# Point mutations in a minibinder against a DUF2383 domain-containing protein

The target is a DUF2383 domain-containing protein from Flavobacterium.

Target sequence: MSTKKSIDTLNIFIKINNNRFESYILASKQINEYDLTTLFVGFQEKSKQYKAELVSEIQKLGGKPATESPIILLISKFWMELRSKFKIKDREDILNRCEYDADVTLKKYTKVLNNNIDYLSHKHQNIIKAQHQSIKKDHDTLKGLGDLLVTCRRFNLNTQT

Starting binder sequence: MSEEDKKKAVRNLREGIKLLKKAKNSDDYEEVERNVKEAMELLAQLYKISGDVADKVDRIIMEADLDDPDEIIRKLEELLEEVENA

Folding the sequences together gives this model.
Amino acid sequence: MSTKKSIDTLNIFIKINNNRFESYILASKQINEYDLTTLFVGFQEKSKQYKAELVSEIQKLGGKPATESPIILLISKFWMELRSKFKIKDREDILNRCEYDADVTLKKYTKVLNNNIDYLSHKHQNIIKAQHQSIKKDHDTLKGLGDLLVTCRRFNLNTQT
Amino acid sequence: MSEEDKKKAVRNLREGIKLLKKAKNSDDYEEVERNVKEAMELLAQLYKISGDVADKVDRIIMEADLDDPDEIIRKLEELLEEVENA
Repeated sequence: MSTKKSIDTLNIFIKINNNRFESYILASKQINEYDLTTLFVGFQEKSKQYKAELVSEIQKLGGKPATESPIILLISKFWMELRSKFKIKDREDILNRCEYDADVTLKKYTKVLNNNIDYLSHKHQNIIKAQHQSIKKDHDTLKGLGDLLVTCRRFNLNTQT
Repeated sequence: MSEEDKKKAVRNLREGIKLLKKAKNSDDYEEVERNVKEAMELLAQLYKISGDVADKVDRIIMEADLDDPDEIIRKLEELLEEVENA
């Protein structure tokens, strides 16, 4: 197992979590509903925790956390910010966006794990799988809140007409 | 999509791609930041022109590998060609 390839693989997950952290920072600014902002702060803290776990493992291997490409970071940051101005108007919009972004994160975890499994120790694979499972629960929480909102709206329309 | 909306989408995609290529080839962080911001502004305007094209841009950007800026540019070029020929 190449130590350099192991470090490079763990750094990919760090970059995924940096993007996840920034997405929930932005989401907290786009809505002023206490239950959602409290939930999003929790997701931000989880992203920091996942990054810290990966940094610790990289340091044990004698590596350093990598920095992201400036152009990729800027593309992602500006795009998320700008699309929200056109798409994010209310609770339903923010929940649908966050659910989709969480699904993208899950797909990236699976893709990176499957493509690089030979560069990961069993310990590192278990760390990544545990993070994936936790993100899946966050995704399902967002989906549940979105589904509840749609159900309540349909009930309101039926009772008012 | 109307022919007018198609022309606007093609123009915004083409100009956005041009700005991203300029940013990729620059060593000046402020120039990179300005060109990327302008590119994203043009691409985000697609939400007013064609929701389908805007959704495809979103998937390209959000699903791209974090280490490969050329993937985003290449896929946007493929999308441009798809819209031109639609």

All structures here are computer models, and every effect on binding is predicted from them rather than measured.

1. The mutation E63I replaces a glutamate on binder helix 3 that hydrogen-bonds to target Y100 and rests against target V104. Predicted binding is reduced, and the starting design remains the current lead. The isoleucine only grazes target Y100, V104 and K108. Binder D65 gains a salt bridge to target K108, but binder A64 loses its backbone hydrogen bond to that lysine. The likely cost is the bond to Y100, which a hydrocarbon side chain cannot make.

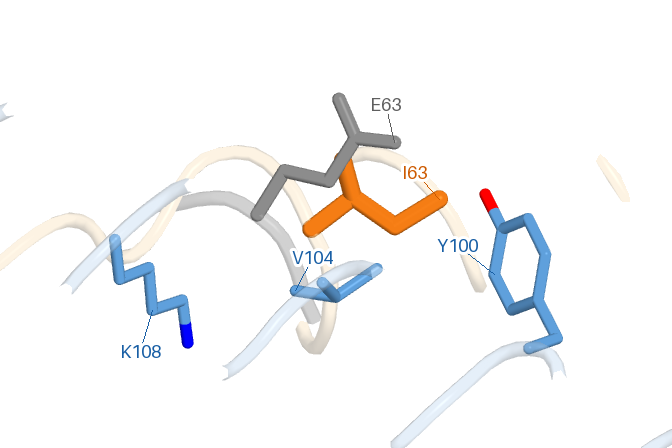
E63I beside target Y100, V104 and K108, with the old side chain in gray, the new one in orange and target residues in blue. Here and below, any dashes link polar atoms that lie close in one sampled model; the text counts only contacts that most of the models share.

2. On binder helix 1, A23G removes the methyl group of an alanine that brushes target I71. Predicted binding is unchanged, so the alanine stays. Glycine makes the same faint contact, which suggests that the methyl group contributes little to recognition.

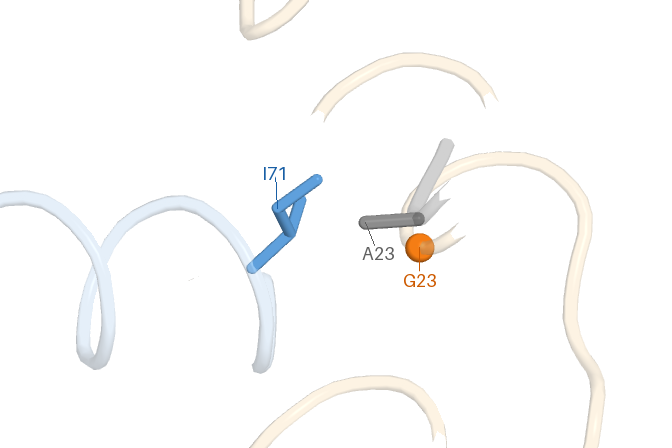
A23G next to target I71.

3. Y47F removes the hydroxyl from a tyrosine on binder helix 2 that lies against target W79, R83, F86 and K87. The mutant scores above the starting design and becomes the current lead. Phenylalanine keeps the same partners, while binder M62 loses contact with target R83 and binder A64 loses its backbone bond to target K108. The ring alone appears sufficient among these aromatic and long basic side chains, but the contacts do not explain the gain.

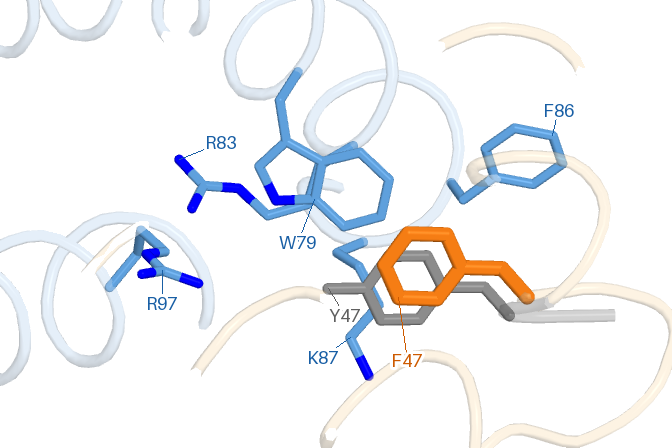
Y47F among target W79, R83, F86, K87 and R97.

4. In the binder loop between helices 3 and 4, L66V shortens a leucine that touches target K15 and I16. The result is a predicted gain, and the mutation is carried forward. Valine contacts target I12 and K15. Nearby, binder A64 recovers its backbone bond to target K108, and binder D67 gains a hydrogen bond to the backbone of target S69. The smaller side chain may let the loop settle where its neighbors can form these bonds.

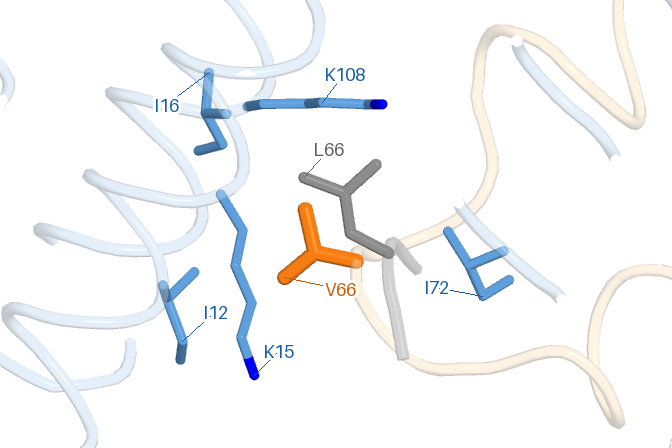
L66V with target I12, K15, I16, I72 and K108.

5. K22E reverses the charge of a lysine on binder helix 1 that has no consistent contact with the target. The mutant scores about level with the current lead and is not kept. The glutamate also finds no partner, so the position is probably too remote for its charge to matter.

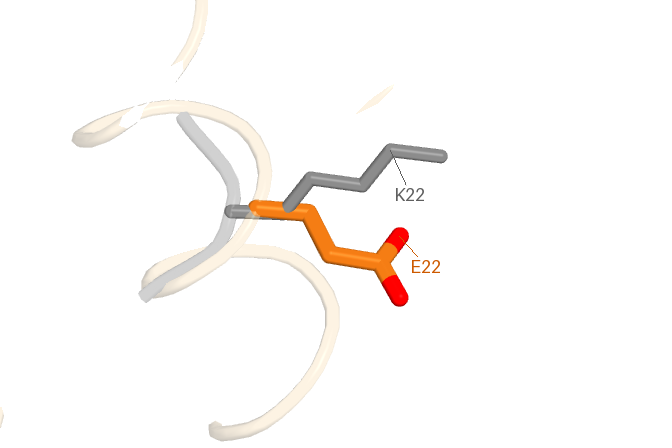
K22E, with no target residue near enough to be drawn.

6. P69L replaces a proline on binder helix 4 that sits against target I71 and I72. Predicted binding is improved, and the mutation joins Y47F and L66V in the current lead. Leucine meets the same isoleucines. Binder D67 gains a backbone hydrogen bond to target E68 but loses its packing against target K15, and binder I72 loses contact with target I75. Leucine may fit the aliphatic patch better, or removing the proline's backbone constraint may help the adjoining loop; this mutant cannot separate the two effects.

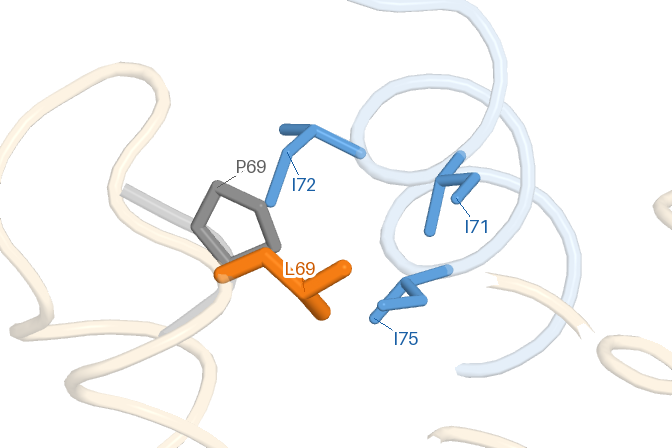
P69L alongside target I71, I72 and I75.

7. On binder helix 3, R59L replaces an arginine in only glancing contact with target Y100. By the model, the mutant is far less likely to bind, and it is dropped. Leucine makes similarly little contact, but binder E63 loses its hydrogen bond to target Y100, and binder I61 parts from target I75. Binder M62 gains contact with target W79. The arginine may act indirectly, holding E63 in place from one helical turn away, as oppositely charged side chains often do.

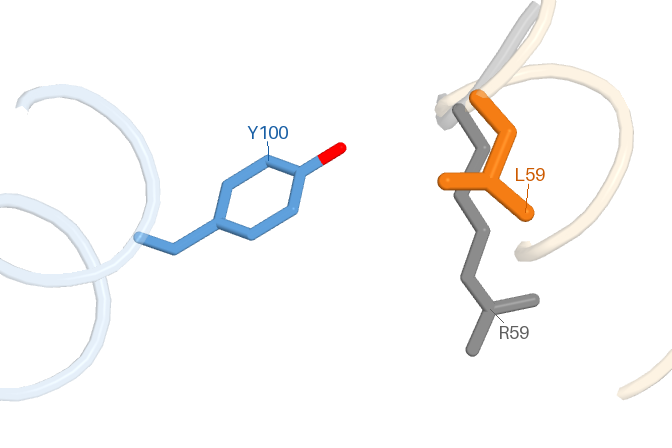
R59L near target Y100.

8. V66Y puts an aromatic ring in the binder loop, where valine touches target I12 and K15. The predicted loss is large, and valine is retained. Tyrosine reaches the same residues, but neighboring binder D67 loses its packing and backbone bond with target E68, along with a hydrogen bond to target S69. The ring probably displaces the loop, preserving its own contacts at its neighbor's expense.

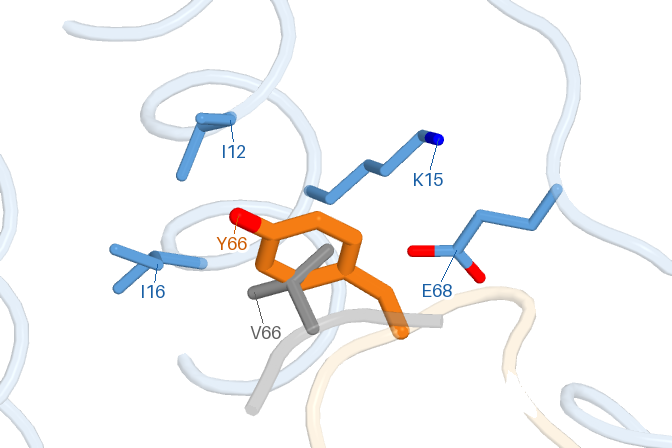
V66Y with target I12, K15, I16 and E68.

9. F47Y restores the original tyrosine on binder helix 2, where phenylalanine lies against target W79, R83, F86 and K87. Predicted binding is essentially unchanged, and the current lead keeps phenylalanine. Tyrosine has the same partners. The advantage seen in mutant 3 does not recur with L66V and P69L present, so any preference against the hydroxyl may be small or depend on the rest of the binder.

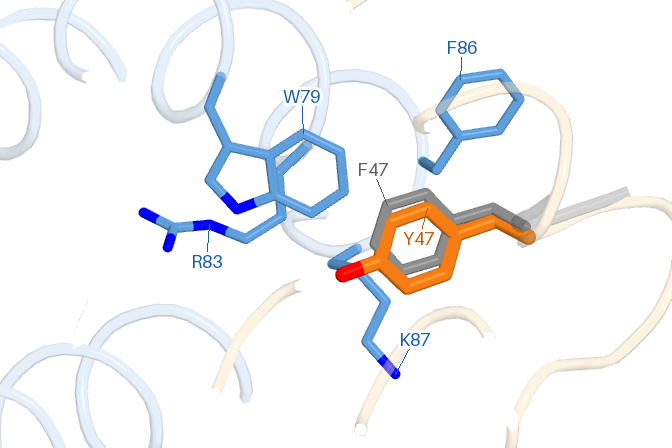
F47Y among target W79, R83, F86 and K87.

10. M40I exchanges a flexible side chain for a branched one on binder helix 2, where methionine contacts target I75, F78 and W79. There is no clear predicted gain or loss, and methionine stays. Isoleucine reaches all of these residues, suggesting that the patch accepts either shape of medium-sized hydrophobic side chain.

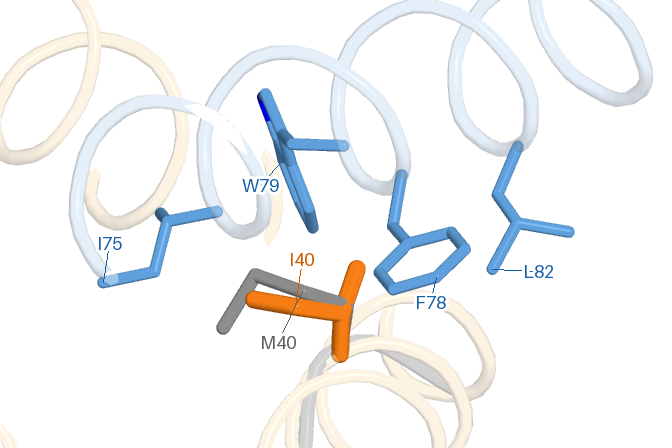
M40I with target I75, F78, W79 and L82.

11. F47W enlarges the ring on binder helix 2 that meets target W79, R83, F86 and K87. This mutant scores on a par with the current lead and is not adopted. Tryptophan keeps the same neighbors and adds none. The site seems roomy enough for phenylalanine, tyrosine or tryptophan, with no evident reward for extra ring surface.

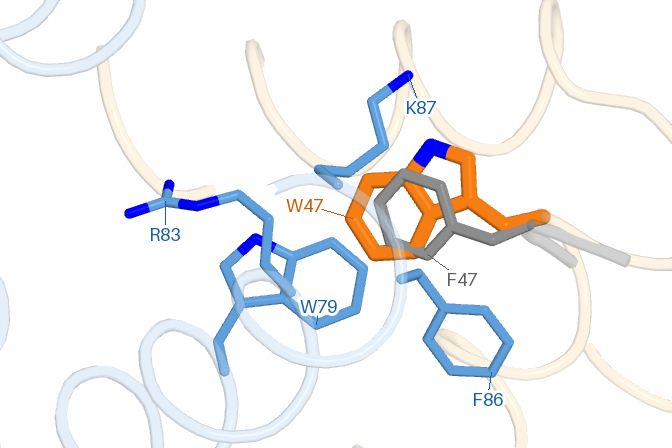
F47W beside target W79, R83, F86 and K87.

12. At the next position on binder helix 2, K48R replaces a lysine that leans on target F86. The model predicts no real change in binding, so lysine remains. Arginine leans on the same ring, probably because both residues offer a long, positively charged side chain that can lie along an aromatic surface.

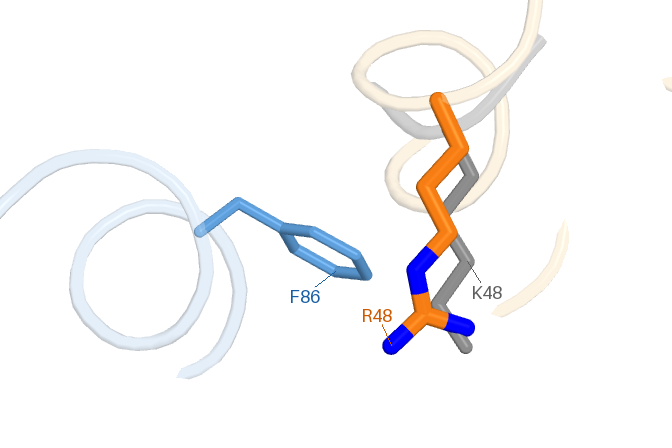
K48R next to target F86.

13. K37M removes the charge from a position on binder helix 2 where lysine lies against target F78. The mutation is predicted neither to stabilize nor to destabilize the complex, and it is left out. Methionine preserves the contact. The lysine's hydrocarbon stem likely already supplies the nonpolar surface that this ring needs.

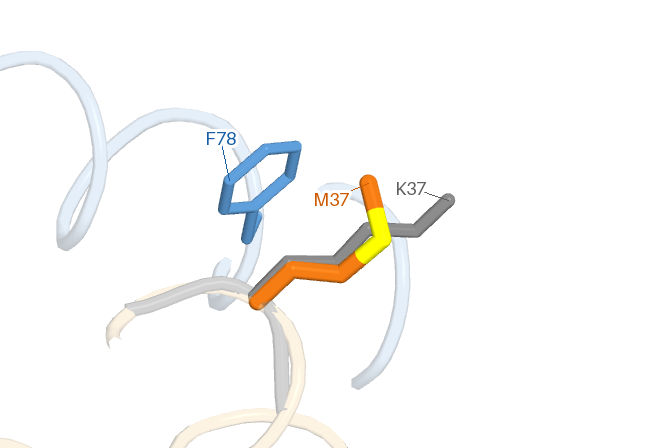
K37M beside target F78.

14. E33Y introduces a ring on binder helix 2 in place of a glutamate that touches target L74 and F78. Predicted binding holds steady, and the current lead is unaltered. Tyrosine touches the same residues. Although an aromatic group generally suits such nonpolar partners, here it appears to add nothing to the packing that glutamate provides.

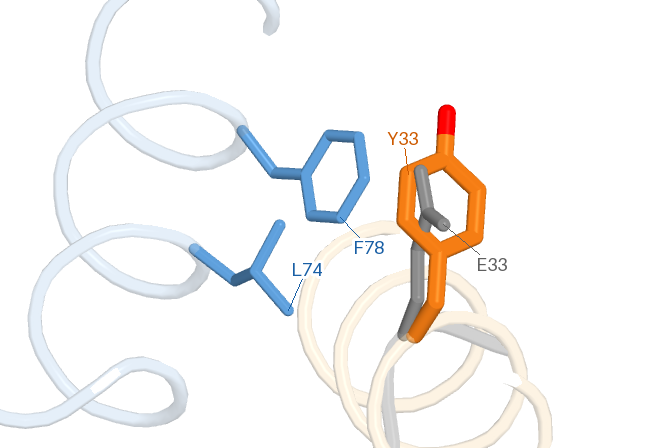
E33Y with target L74 and F78.

15. In the binder loop, A64Y enlarges an alanine whose backbone hydrogen-bonds to target K108. The mutant scores far below the current lead and is set aside. Tyrosine reaches target I16, K108 and K111, but the backbone bond disappears. So do the salt bridge from binder D65 to target K111, the contact of binder V66 with target I12, and the distant contact of binder Y29 with target P70. Making room for the ring probably shifts the binder on the target.

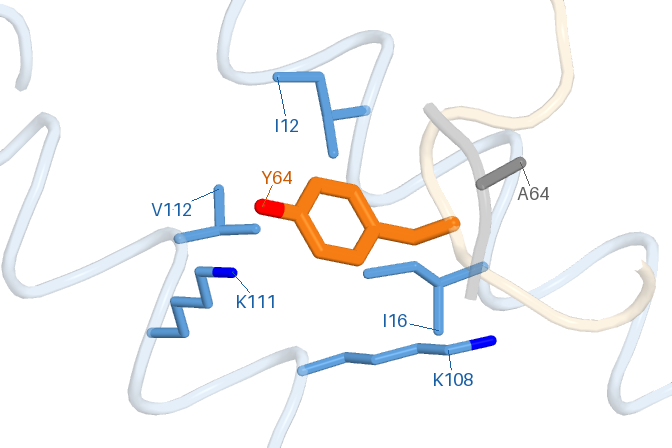
A64Y with target I12, I16, K108, K111 and V112, the old binder superimposed on the new pose.

16. V66W places tryptophan at the binder loop position where valine contacts target I12 and K15. The mutation is predicted to destabilize the complex greatly and is not kept. Tryptophan retains target K15 but exchanges I12 for target E68 and I72. The backbone bonds from binder A64 to target K108 and from binder D67 to target E68 are lost. Valine has now scored above leucine, tyrosine and tryptophan, consistent with a site where extra bulk disturbs the loop's hydrogen bonds.

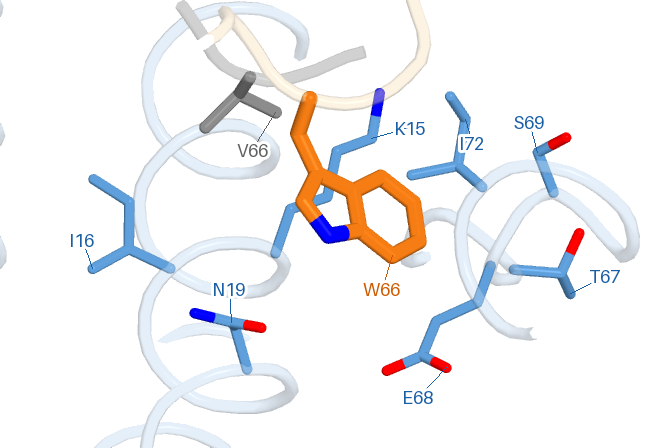
V66W among target K15, I16, N19, T67, E68, S69 and I72.

17. D67F replaces a binder loop aspartate that forms a salt bridge with target K15, hydrogen bonds with target S69 and a backbone bond with target E68, whose negative charge lies close to its own. Predicted binding is sharply reduced, so aspartate stays. Phenylalanine merely rests against target K15. Binder A64 also loses its bond to target K108, and binder V66 leaves target I12 and K15. The polar network seems to anchor the whole loop, outweighing any repulsion from target E68.

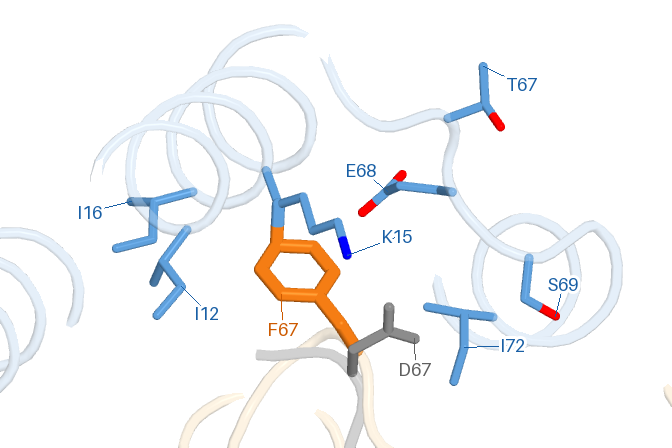
D67F with target I12, K15, I16, T67, E68, S69 and I72.

18. On binder helix 3, A54M lengthens an alanine that just reaches target W79. The mutant is about as likely to bind as the current lead, by the model, and is not carried forward. Methionine settles against target W79 and R83, while binder F47 loses contact with target W79 and binder I61 with target I75. The new packing may simply offset what it displaces.

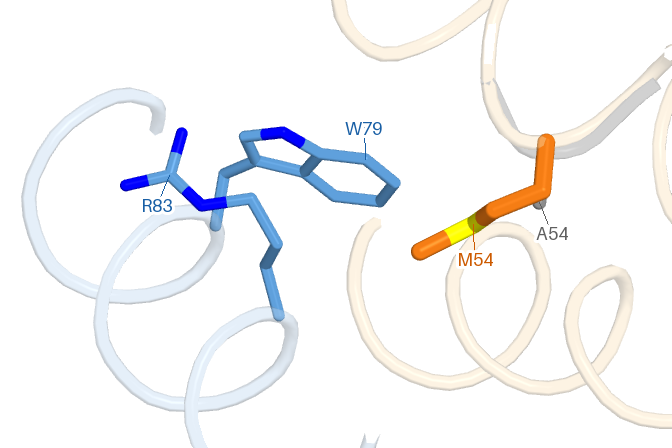
A54M near target W79 and R83.

The best design in the series is mutant 6, which combines Y47F, L66V and P69L. Its predicted binding is much improved over that of the starting design, and its interface is modelled with confidence.

Final binder sequence: MSEEDKKKAVRNLREGIKLLKKAKNSDDYEEVERNVKEAMELLAQLFKISGDVADKVDRIIMEADVDDLDEIIRKLEELLEEVENA

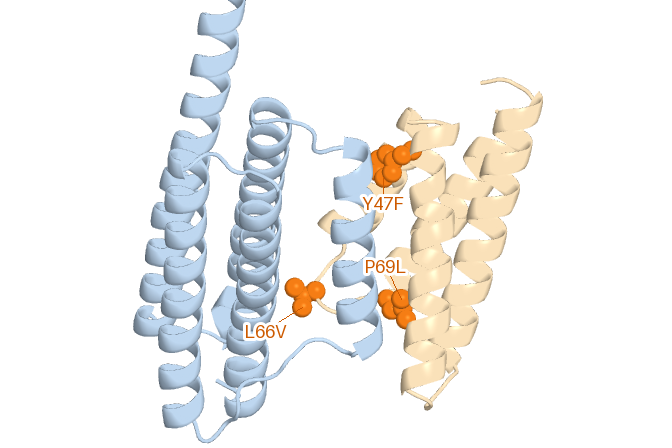
The final complex, with the target in pale blue, the binder in pale orange and the side chains that differ from the start as orange spheres.

The predictions favor a binder that covers the target's hydrophobic helical face, from P70 to F86, with nonpolar surface. Binder L20, V36, M40, L43, V57 and I61 gather around target I75, F78 and W79, and leucine is preferred to proline at binder position 69, opposite target I71 and I72. Binder helix 2 tolerates some variety: position 40 takes methionine or isoleucine, and position 47 takes any of the aromatic residues tried, with an inconsistent edge for phenylalanine over tyrosine. More hydrophobic side chains at binder positions 33, 37 and 54 bring no predicted gain.

Beside this face, the models favor specific polar partners. Binder E63 hydrogen-bonds to target Y100, possibly supported by binder R59, and binder D67 engages target K15, E68 and S69. Binder D55, D58 and D65 also form salt bridges with basic target residues, although no mutant tests them. The binder loop fares best with compact side chains, alanine at 64 and valine at 66. The changes to avoid, by these predictions, are bulky rings at those two positions and hydrophobic replacements for binder R59, E63 or D67, all of which come with lost hydrogen bonds to the target.